# A minibinder on the ubiquitin-like domain of WSS1 homolog 2

The binder covered a patch of β-strands and adjoining loops on the ubiquitin-like domain of the DNA-dependent metalloprotease WSS1 homolog 2 from Schizosaccharomyces pombe. On this surface, nonpolar side chains lay beside positively charged ones.

Target sequence: MELKFSCRGNVIALSFNENDTVLDAKEKLGQEIDVSPSLIKLLYKGNLSDDSHLQDVVKNESKIMCLIRQDKDIV

Starting binder, 94 residues: SLANIKWDFPPMSDKEKPAAIIAITVDRLQENRVSKKIIKKVVNVMKREAKKEKKAKKAAKKIKKKVRKILVGKGLKDIFIQVVDIINRVTGEQ

Predicted starting complex, target first:
Amino acid sequence: MELKFSCRGNVIALSFNENDTVLDAKEKLGQEIDVSPSLIKLLYKGNLSDDSHLQDVVKNESKIMCLIRQDKDIV
Amino acid sequence: SLANIKWDFPPMSDKEKPAAIIAITVDRLQENRVSKKIIKKVVNVMKREAKKEKKAKKAAKKIKKKVRKILVGKGLKDIFIQVVDIINRVTGEQ
């Protein structure tokens, strides 16, 4: 399965196995863009829960919107 | 100093903005330990108003009014102010 992640105005294509979860997708995307998975939200017809299997919630070639939380201390 | 957590958004259509508002709002309410029952009420309002109105800014106005009743009515005015900030940032109103 290949998914297309819309991140910061770029599209990143990544491949996954049939049994991979949304959390696995966050981990792989996070390695690609150097962001902790805990700072990523993936949206496809709503927020995707970490425990969901990709094959249940998305389709091959789906475009997934990525929201990235900025890890900043408060001044 | 103020605690200020920001999200980096991709470009979003009016159809995509409600999902982003909901996801970030749920995250913020959970961080403030708001009950699951109250969170569900807020989410249901957001989903309902987004179905009624395709223009994200118009839906946002009704969402703010109804969410205010839920959160301020439960003594959560400070949290309501944070939710308004989320809505404004996603819709581009500042």

The binder's first strand formed backbone hydrogen bonds with target Ile68 and Gln70 and laid Trp7 across the sheet. The following loop and first helix covered target Met65 and Leu67, while acidic binder residues formed salt bridges with target Arg8, Lys41 and Arg69.

Each mutant was made from, and compared with, the best design so far, called the working design. All structures and binding effects were computed, not measured, and may be mistaken.

## 1. Asn4Phe and Ala23Asp

Within the binder, Asn4Phe and Ala23Asp greatly decreased predicted affinity. The mutant could not be placed reliably on the target. Binder Asn4, in a loop, had made no steady contact, while Ala23 in the first helix had grazed target Lys41, Leu43 and Asn47. A carboxylate beside that leucine may have been costly to strip of water.

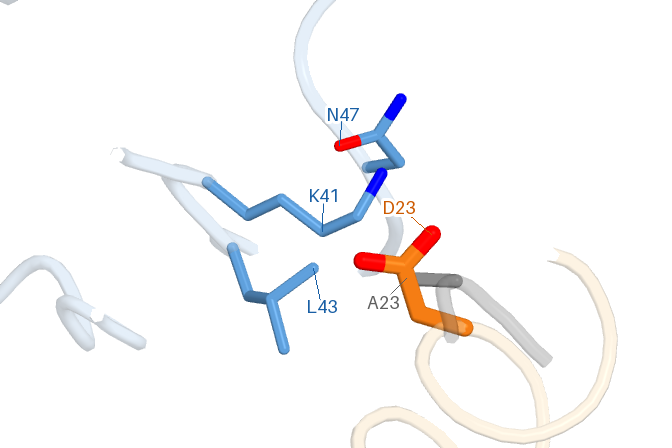
Ala23Asp beside target Lys41, Leu43 and Asn47, with the old side chain gray, the new one orange and target residues blue. Here and below, any dashes link polar atoms that lie close in one sampled model; the text goes by what most predictions agree on, which may be fewer bonds.

## 2. Trp7Tyr and Val90Ile

In the Trp7Tyr and Val90Ile mutant, modelled binding was diminished. Binder Trp7 had rested against target Lys41, Leu67, Ile68 and Arg69. The smaller tyrosine gave up Lys41, and binder Ala20 lost target Leu67. Position 90, in the binder's fourth helix, made no steady contact either way, so the smaller ring was the likelier cause.

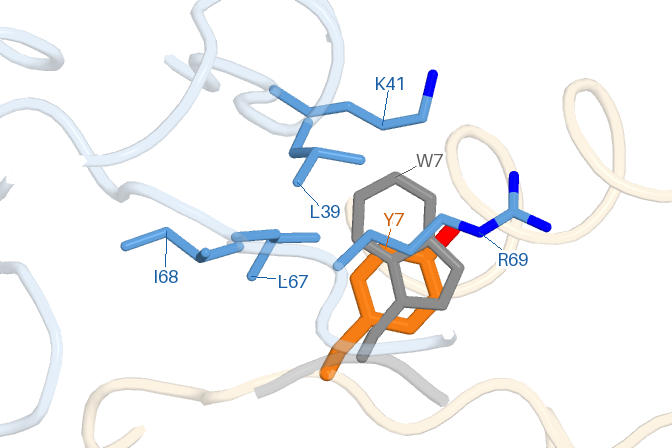
Trp7Tyr with target Lys41, Leu67, Ile68 and Arg69.

## 3. Leu2Ile and Asn4Gln

The predicted affinity of the Leu2Ile and Asn4Gln mutant came out about even with the working design, which was retained. In the binder's opening loop, position 2 lost a faint contact with target Ile74, while Gln4 brushed target Gln70, Asp71 and Lys72. Such marginal contacts apparently counted for little.

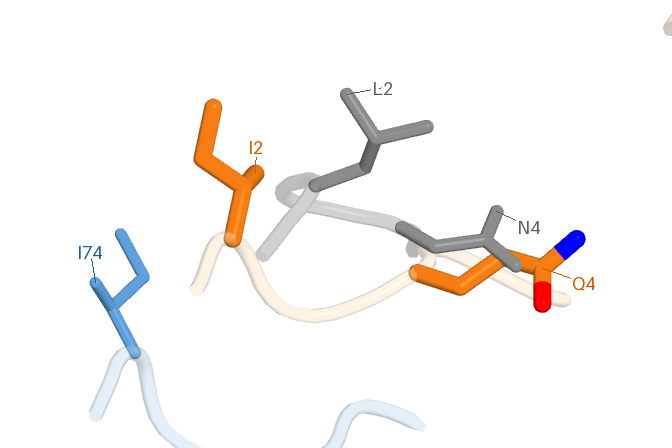
Asn4Gln and Leu2Ile with target Ile74.

## 4. Lys6Arg and Asp8Glu

Within the binder's first strand, Lys6Arg and Asp8Glu increased predicted affinity, and both entered the working design. Binder Arg6 kept the backbone hydrogen bond to target Gln70 and now also lay against that residue, despite the like charge of target Lys72 nearby. Binder Glu8 retained the aspartate's contacts, including the salt bridge to target Arg8. Added packing or the longer acid's reach could have helped.

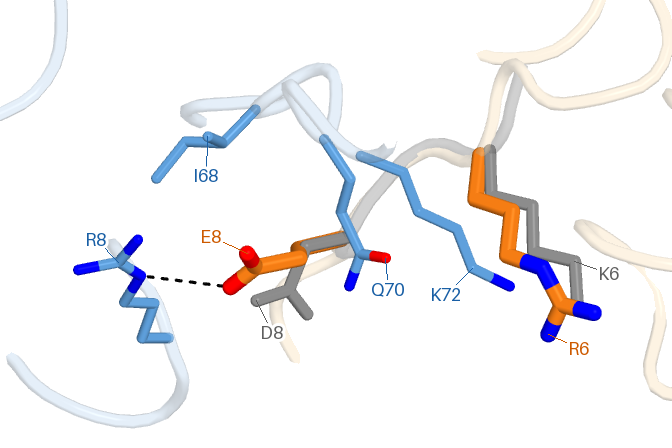
Asp8Glu and Lys6Arg with target Arg8, Ile68, Gln70 and Lys72.

## 5. Ala23Lys and Glu31Leu

With Ala23Lys and Glu31Leu, computed binding was sharply diminished, and no dependable complex emerged. The first edit put a long, charged side chain where alanine had approached target Lys41 and Leu43. The second removed a salt bridge from the same binder helix to target Arg69. Crowding, repulsion or the lost charge pair might each have contributed.

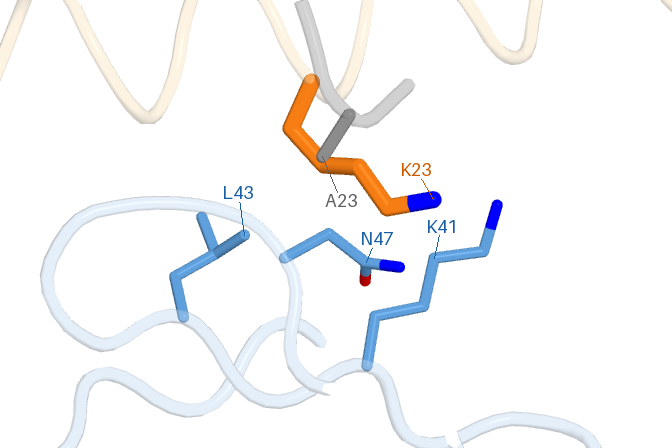
Ala23Lys with target Lys41, Leu43 and Asn47.

## 6. Asn4Trp and Trp7Gln

The expected affinity of the Asn4Trp and Trp7Gln mutant came out far behind the working design, and its placement was uncertain. Binder Asn4 had by now formed a hydrogen bond to target Asp73, which its replacement put at risk. Flexible, polar glutamine was probably also a poor substitute for the broad ring over target Leu67.

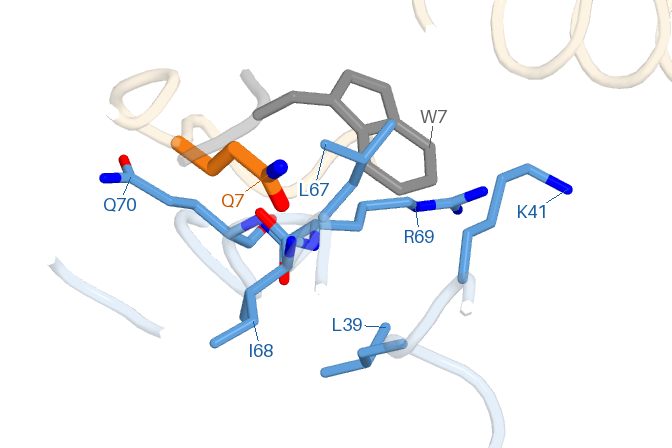
Trp7Gln, laid onto the earlier design's pose, with target Lys41, Leu67, Ile68 and Arg69.

## 7. Trp7Tyr and Glu8Asp

Together, Trp7Tyr and Glu8Asp greatly decreased the binder's predicted affinity. Binder Tyr7 lost contact with target Ile68. Binder Asp8 kept its backbone bond and hydrogen-bonded to target Gln70, but lost its packing and the salt bridge to target Arg8. The fall exceeded that of mutant 2, suggesting that the shorter acid compounded the cost of tyrosine.

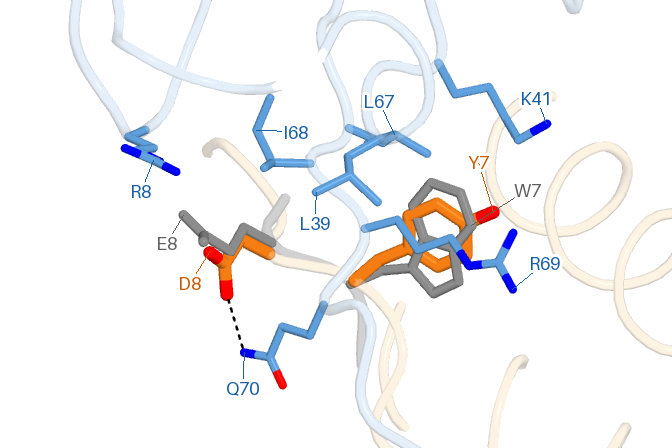
Glu8Asp and Trp7Tyr with target Arg8, Lys41, Leu67, Ile68, Arg69 and Gln70.

## 8. Trp7Val and Phe9Ile

In the Trp7Val and Phe9Ile mutant, modelled binding was diminished. Valine reached only target Leu67, which the binder's loop residue 9 no longer brushed. Binder Ile5 lost target Arg69, and binder Pro10 traded target Ser6 and Met65 for Leu67. A new contact between binder Ala23 and target Leu43 apparently did not offset the thinner packing.

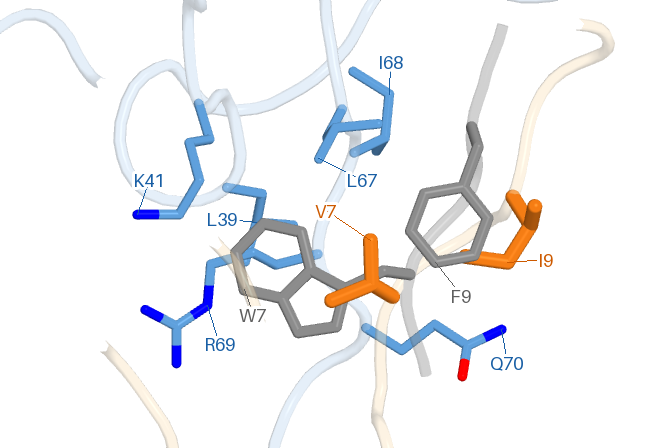
Trp7Val and Phe9Ile with target Lys41, Leu67, Ile68 and Arg69.

## 9. Ile5Val and Ala19Ile

The predicted affinity of the Ile5Val and Ala19Ile mutant came out far ahead, making it the working design. In the binder's first helix, Ala19 had only skimmed target Leu43 and Gly46. Isoleucine settled against both and against target Lys45 and Met65, while binder Ala23 also closed on Leu43. Binder Val5 kept the contact with target Arg69.

Filling a largely nonpolar gap probably drove the gain, although the edits were not tested separately. It came despite losses elsewhere, including the salt bridge from binder Glu31 to target Arg69.

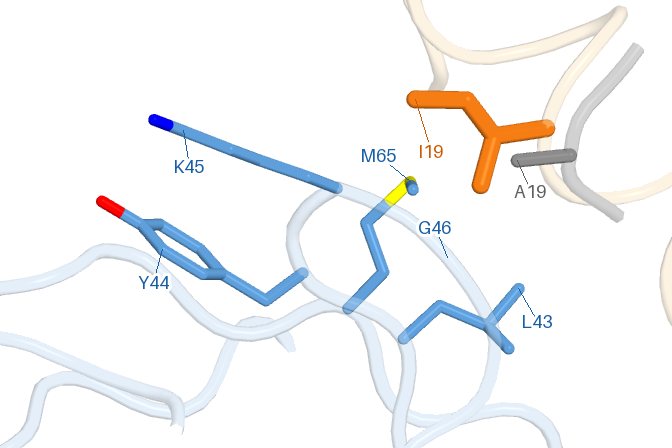
Ala19Ile with target Leu43, Tyr44, Lys45, Gly46 and Met65.

## 10. Pro10Thr and Asp27Tyr

Within the binder, Pro10Thr and Asp27Tyr severely decreased computed affinity and left no trustworthy bound arrangement. The loop proline had rested on target Ser6 and Cys66, and the helix aspartate had paired with target Lys41. Either a looser loop or a bulky ring in place of that charge could have been responsible.

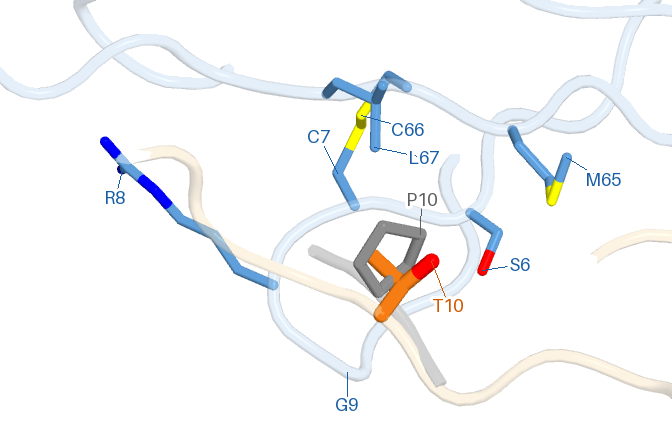
Pro10Thr with target Ser6, Met65, Cys66 and Leu67.

## 11. Val84Ala and Asp85Asn

With Val84Ala and Asp85Asn, expected binding was diminished. Neither position, in the binder's fourth helix, held the target before or after. Elsewhere some contacts formed, while binder Arg28 approached the like charge of target Arg69. These shifts did not clearly explain the loss.

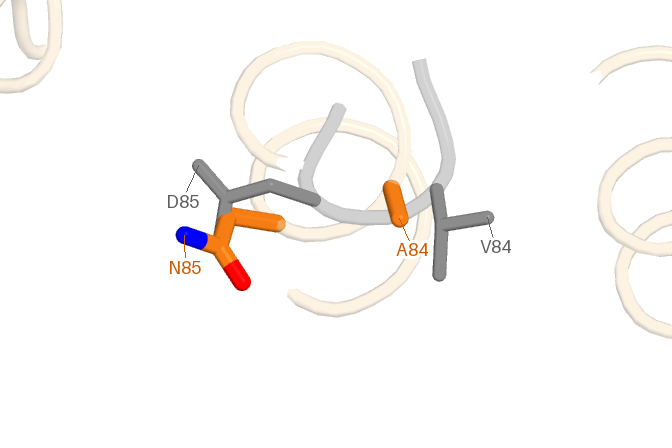
Val84Ala and Asp85Asn, with no target residue near enough to draw.

## 12. Glu16Gln and Glu53Ile

The modelled affinity of the Glu16Gln and Glu53Ile mutant came out behind the working design. Binder Gln16 stayed against target Met65 but lacked glutamate's salt bridge to target Lys63, while binder Glu31 regained target Arg69. The binder's loop position 53 had no steady contact in either form. The contacts did not establish which edit was costly.

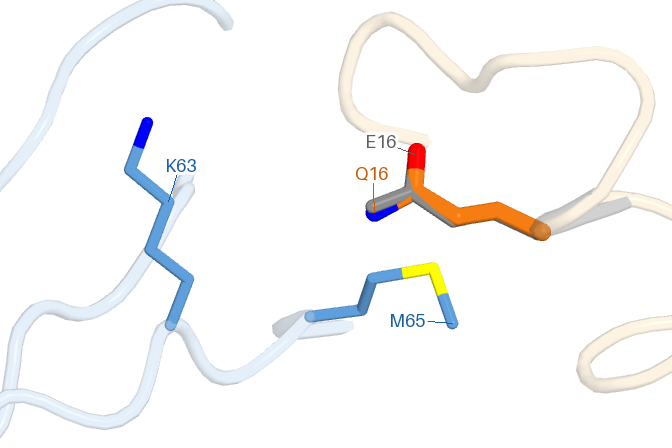
Glu16Gln with target Lys63 and Met65.

## 13. Trp7Phe and Glu16Asp

The Trp7Phe and Glu16Asp edits greatly decreased the binder's predicted affinity. Phenylalanine met the same target residues as tryptophan, though with a smaller ring. Binder Asp16 kept target Met65 but lost the salt bridge to target Lys63. Less buried surface, the acid's shorter reach, or both may have mattered.

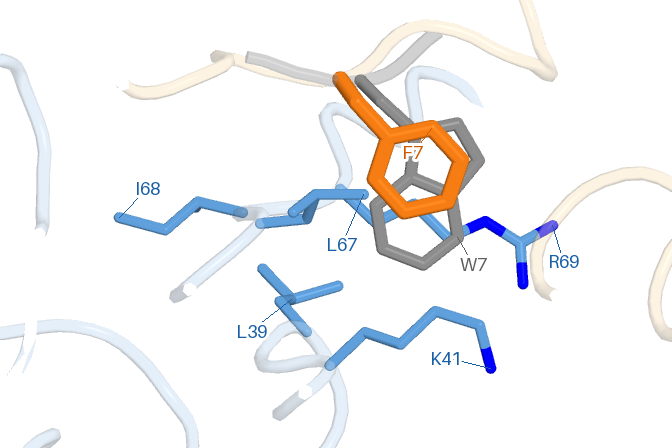
Trp7Phe with target Lys41, Leu67, Ile68 and Arg69.

## 14. Ile24Leu and Lys74Ala

In the Ile24Leu and Lys74Ala mutant, computed binding was roughly preserved, and the edits were not kept. Binder Leu24 still covered target Leu67 and also reached target Lys41, while binder Ile19 lost target Gly46. Position 74, in the binder's third helix, stayed clear of the interface. Either nonpolar isomer seemed acceptable at position 24.

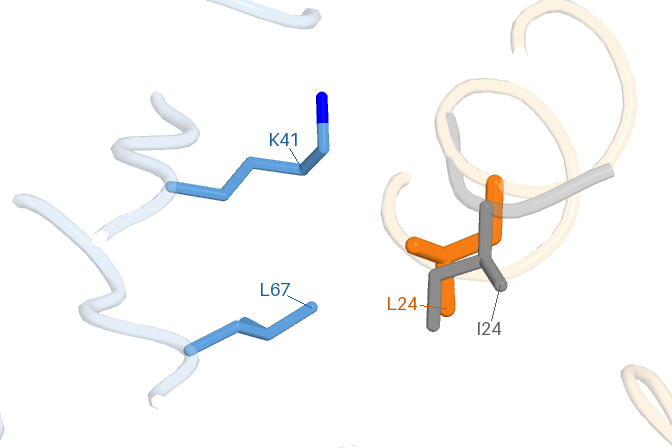
Ile24Leu with target Lys41 and Leu67.

## 15. Arg6Leu and Ala23Glu

The predicted affinity of the Arg6Leu and Ala23Glu mutant came out far behind the working design. Binder Leu6 kept the backbone bond to target Gln70 and touched target Lys72. Binder Glu23 pressed against target Leu43 and Asn47, and binder Ile19 lost target Gly46. As in mutants 1 and 5, a larger, charged residue beside Leu43 was a plausible culprit, though a second edit clouded each case.

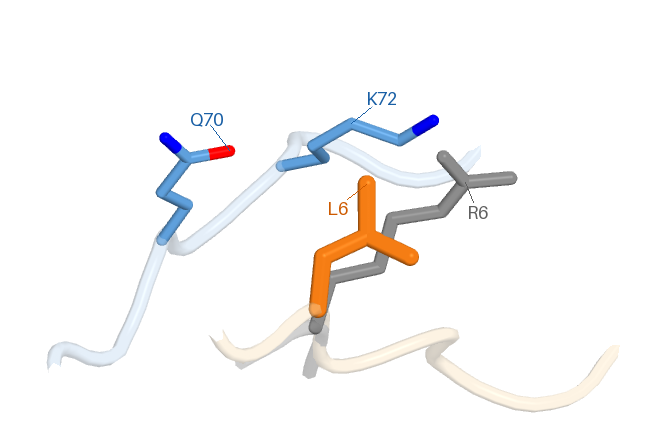
Arg6Leu with target Gln70 and Lys72.

## 16. Glu16Gln and Arg89Gln

Within the binder, Glu16Gln and Arg89Gln increased predicted affinity, and both were carried forward. Binder Gln16 again kept target Met65 without the salt bridge to target Lys63, and position 89 in the binder's fourth helix made no steady contact before or after. The contacts therefore left the gain unexplained. Comparison with mutant 12 suggested that the bridge was dispensable and that the accompanying edits made the difference.

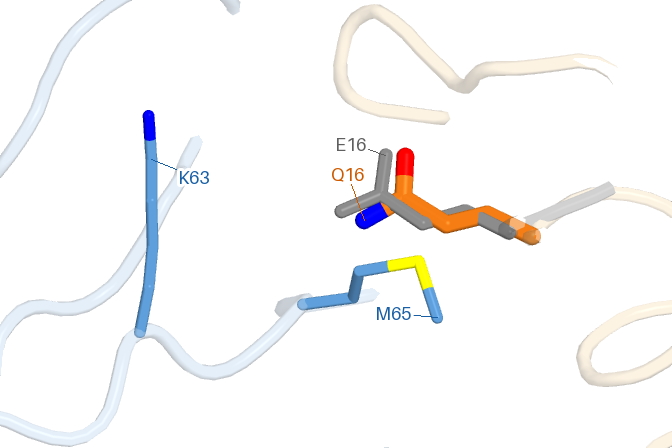
Glu16Gln beside target Lys63 and Met65.

## 17. Glu8His and Ala20Tyr

With Glu8His and Ala20Tyr, modelled binding was greatly diminished, and the binder found no convincing position. Histidine removed the negative charge that had paired with target Arg8. Tyrosine may also have been too large for the first helix's position 20, where alanine had already grazed target Leu43 and Leu67.

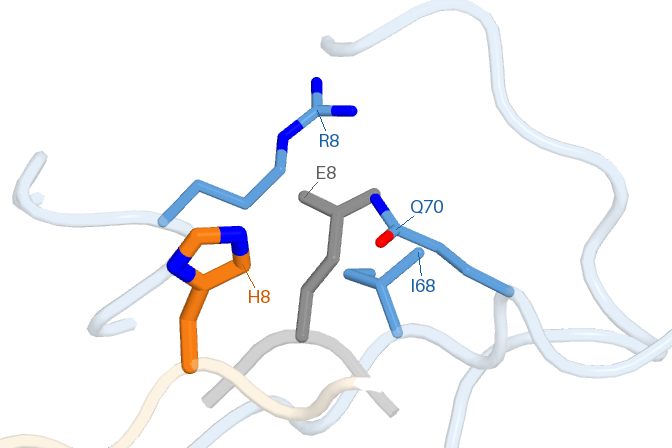
Glu8His with target Arg8, Ile68 and Gln70.

## 18. Arg6Lys and Ile19Ala

The expected affinity of the Arg6Lys and Ile19Ala mutant came out behind the working design. Binder Lys6 kept its backbone bond and leaned on target Gln70 instead of Lys72. Binder Ala19 lost target Lys45, Gly46 and Met65 and scarcely reached Leu43. Although binder Ala20 and Asp27 gained contacts, this double reversal supported the inferred value of isoleucine at position 19.

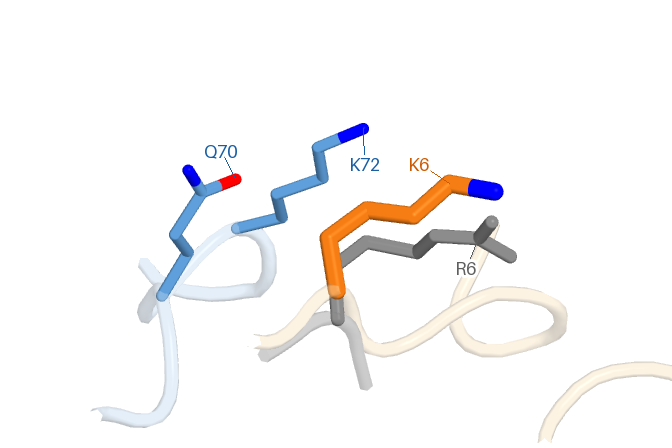
Arg6Lys with target Gln70 and Lys72.

## 19. Asn4Tyr and Asp27Lys

Together, Asn4Tyr and Asp27Lys sharply decreased the binder's predicted affinity. Binder position 4 lost only glancing contacts with target Lys72 and Asp73. At position 27, a salt bridge to target Lys41 gave way to a faint contact between like charges, the more probable cause.

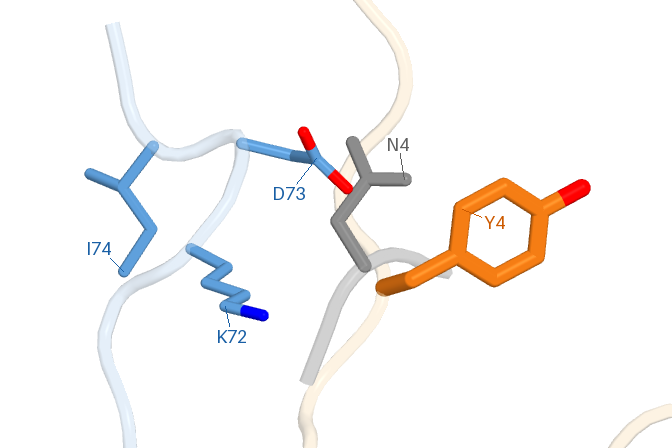
Asn4Tyr with target Lys72, Asp73 and Ile74.

## The final design and its target

The best design overall was mutant 16, predicted to bind far better than the start. It carried Ile5Val, Lys6Arg, Asp8Glu, Glu16Gln, Ala19Ile and Arg89Gln.

Final sequence: SLANVRWEFPPMSDKQKPIAIIAITVDRLQENRVSKKIIKKVVNVMKREAKKEKKAKKAAKKIKKKVRKILVGKGLKDIFIQVVDIINQVTGEQ

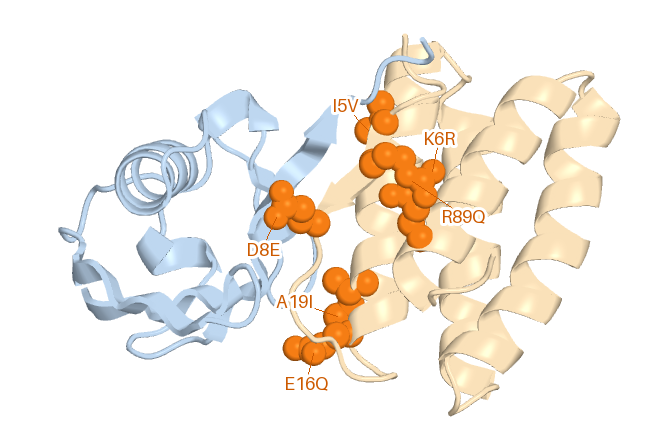
The final complex, with the target pale blue, the binder pale orange and side chains that differ from the start as orange spheres.

The predictions favored a binder strand hydrogen-bonded to the backbone of target Ile68 and Gln70, with tryptophan at position 7 spanning target Lys41 and Leu67 to Arg69, and glutamate at position 8 facing target Arg8. Arginine at position 6 accompanied that glutamate, and binder Pro10 and Met12 covered target Met65.

Along the binder's first helix, they favored isoleucine at position 19 against target Leu43 and Met65, small residues at 20 and 23, and isoleucine or leucine at 24 over target Leu67. An acid at position 27 suited target Lys41, while the pairing of binder Glu31 with target Arg69 came and went.

Because edits came in pairs, each preference remained an inference. The predictions argued against shrinking binder Trp7, placing charge at position 23 or bulk at position 20, and removing the acids at positions 8 and 27.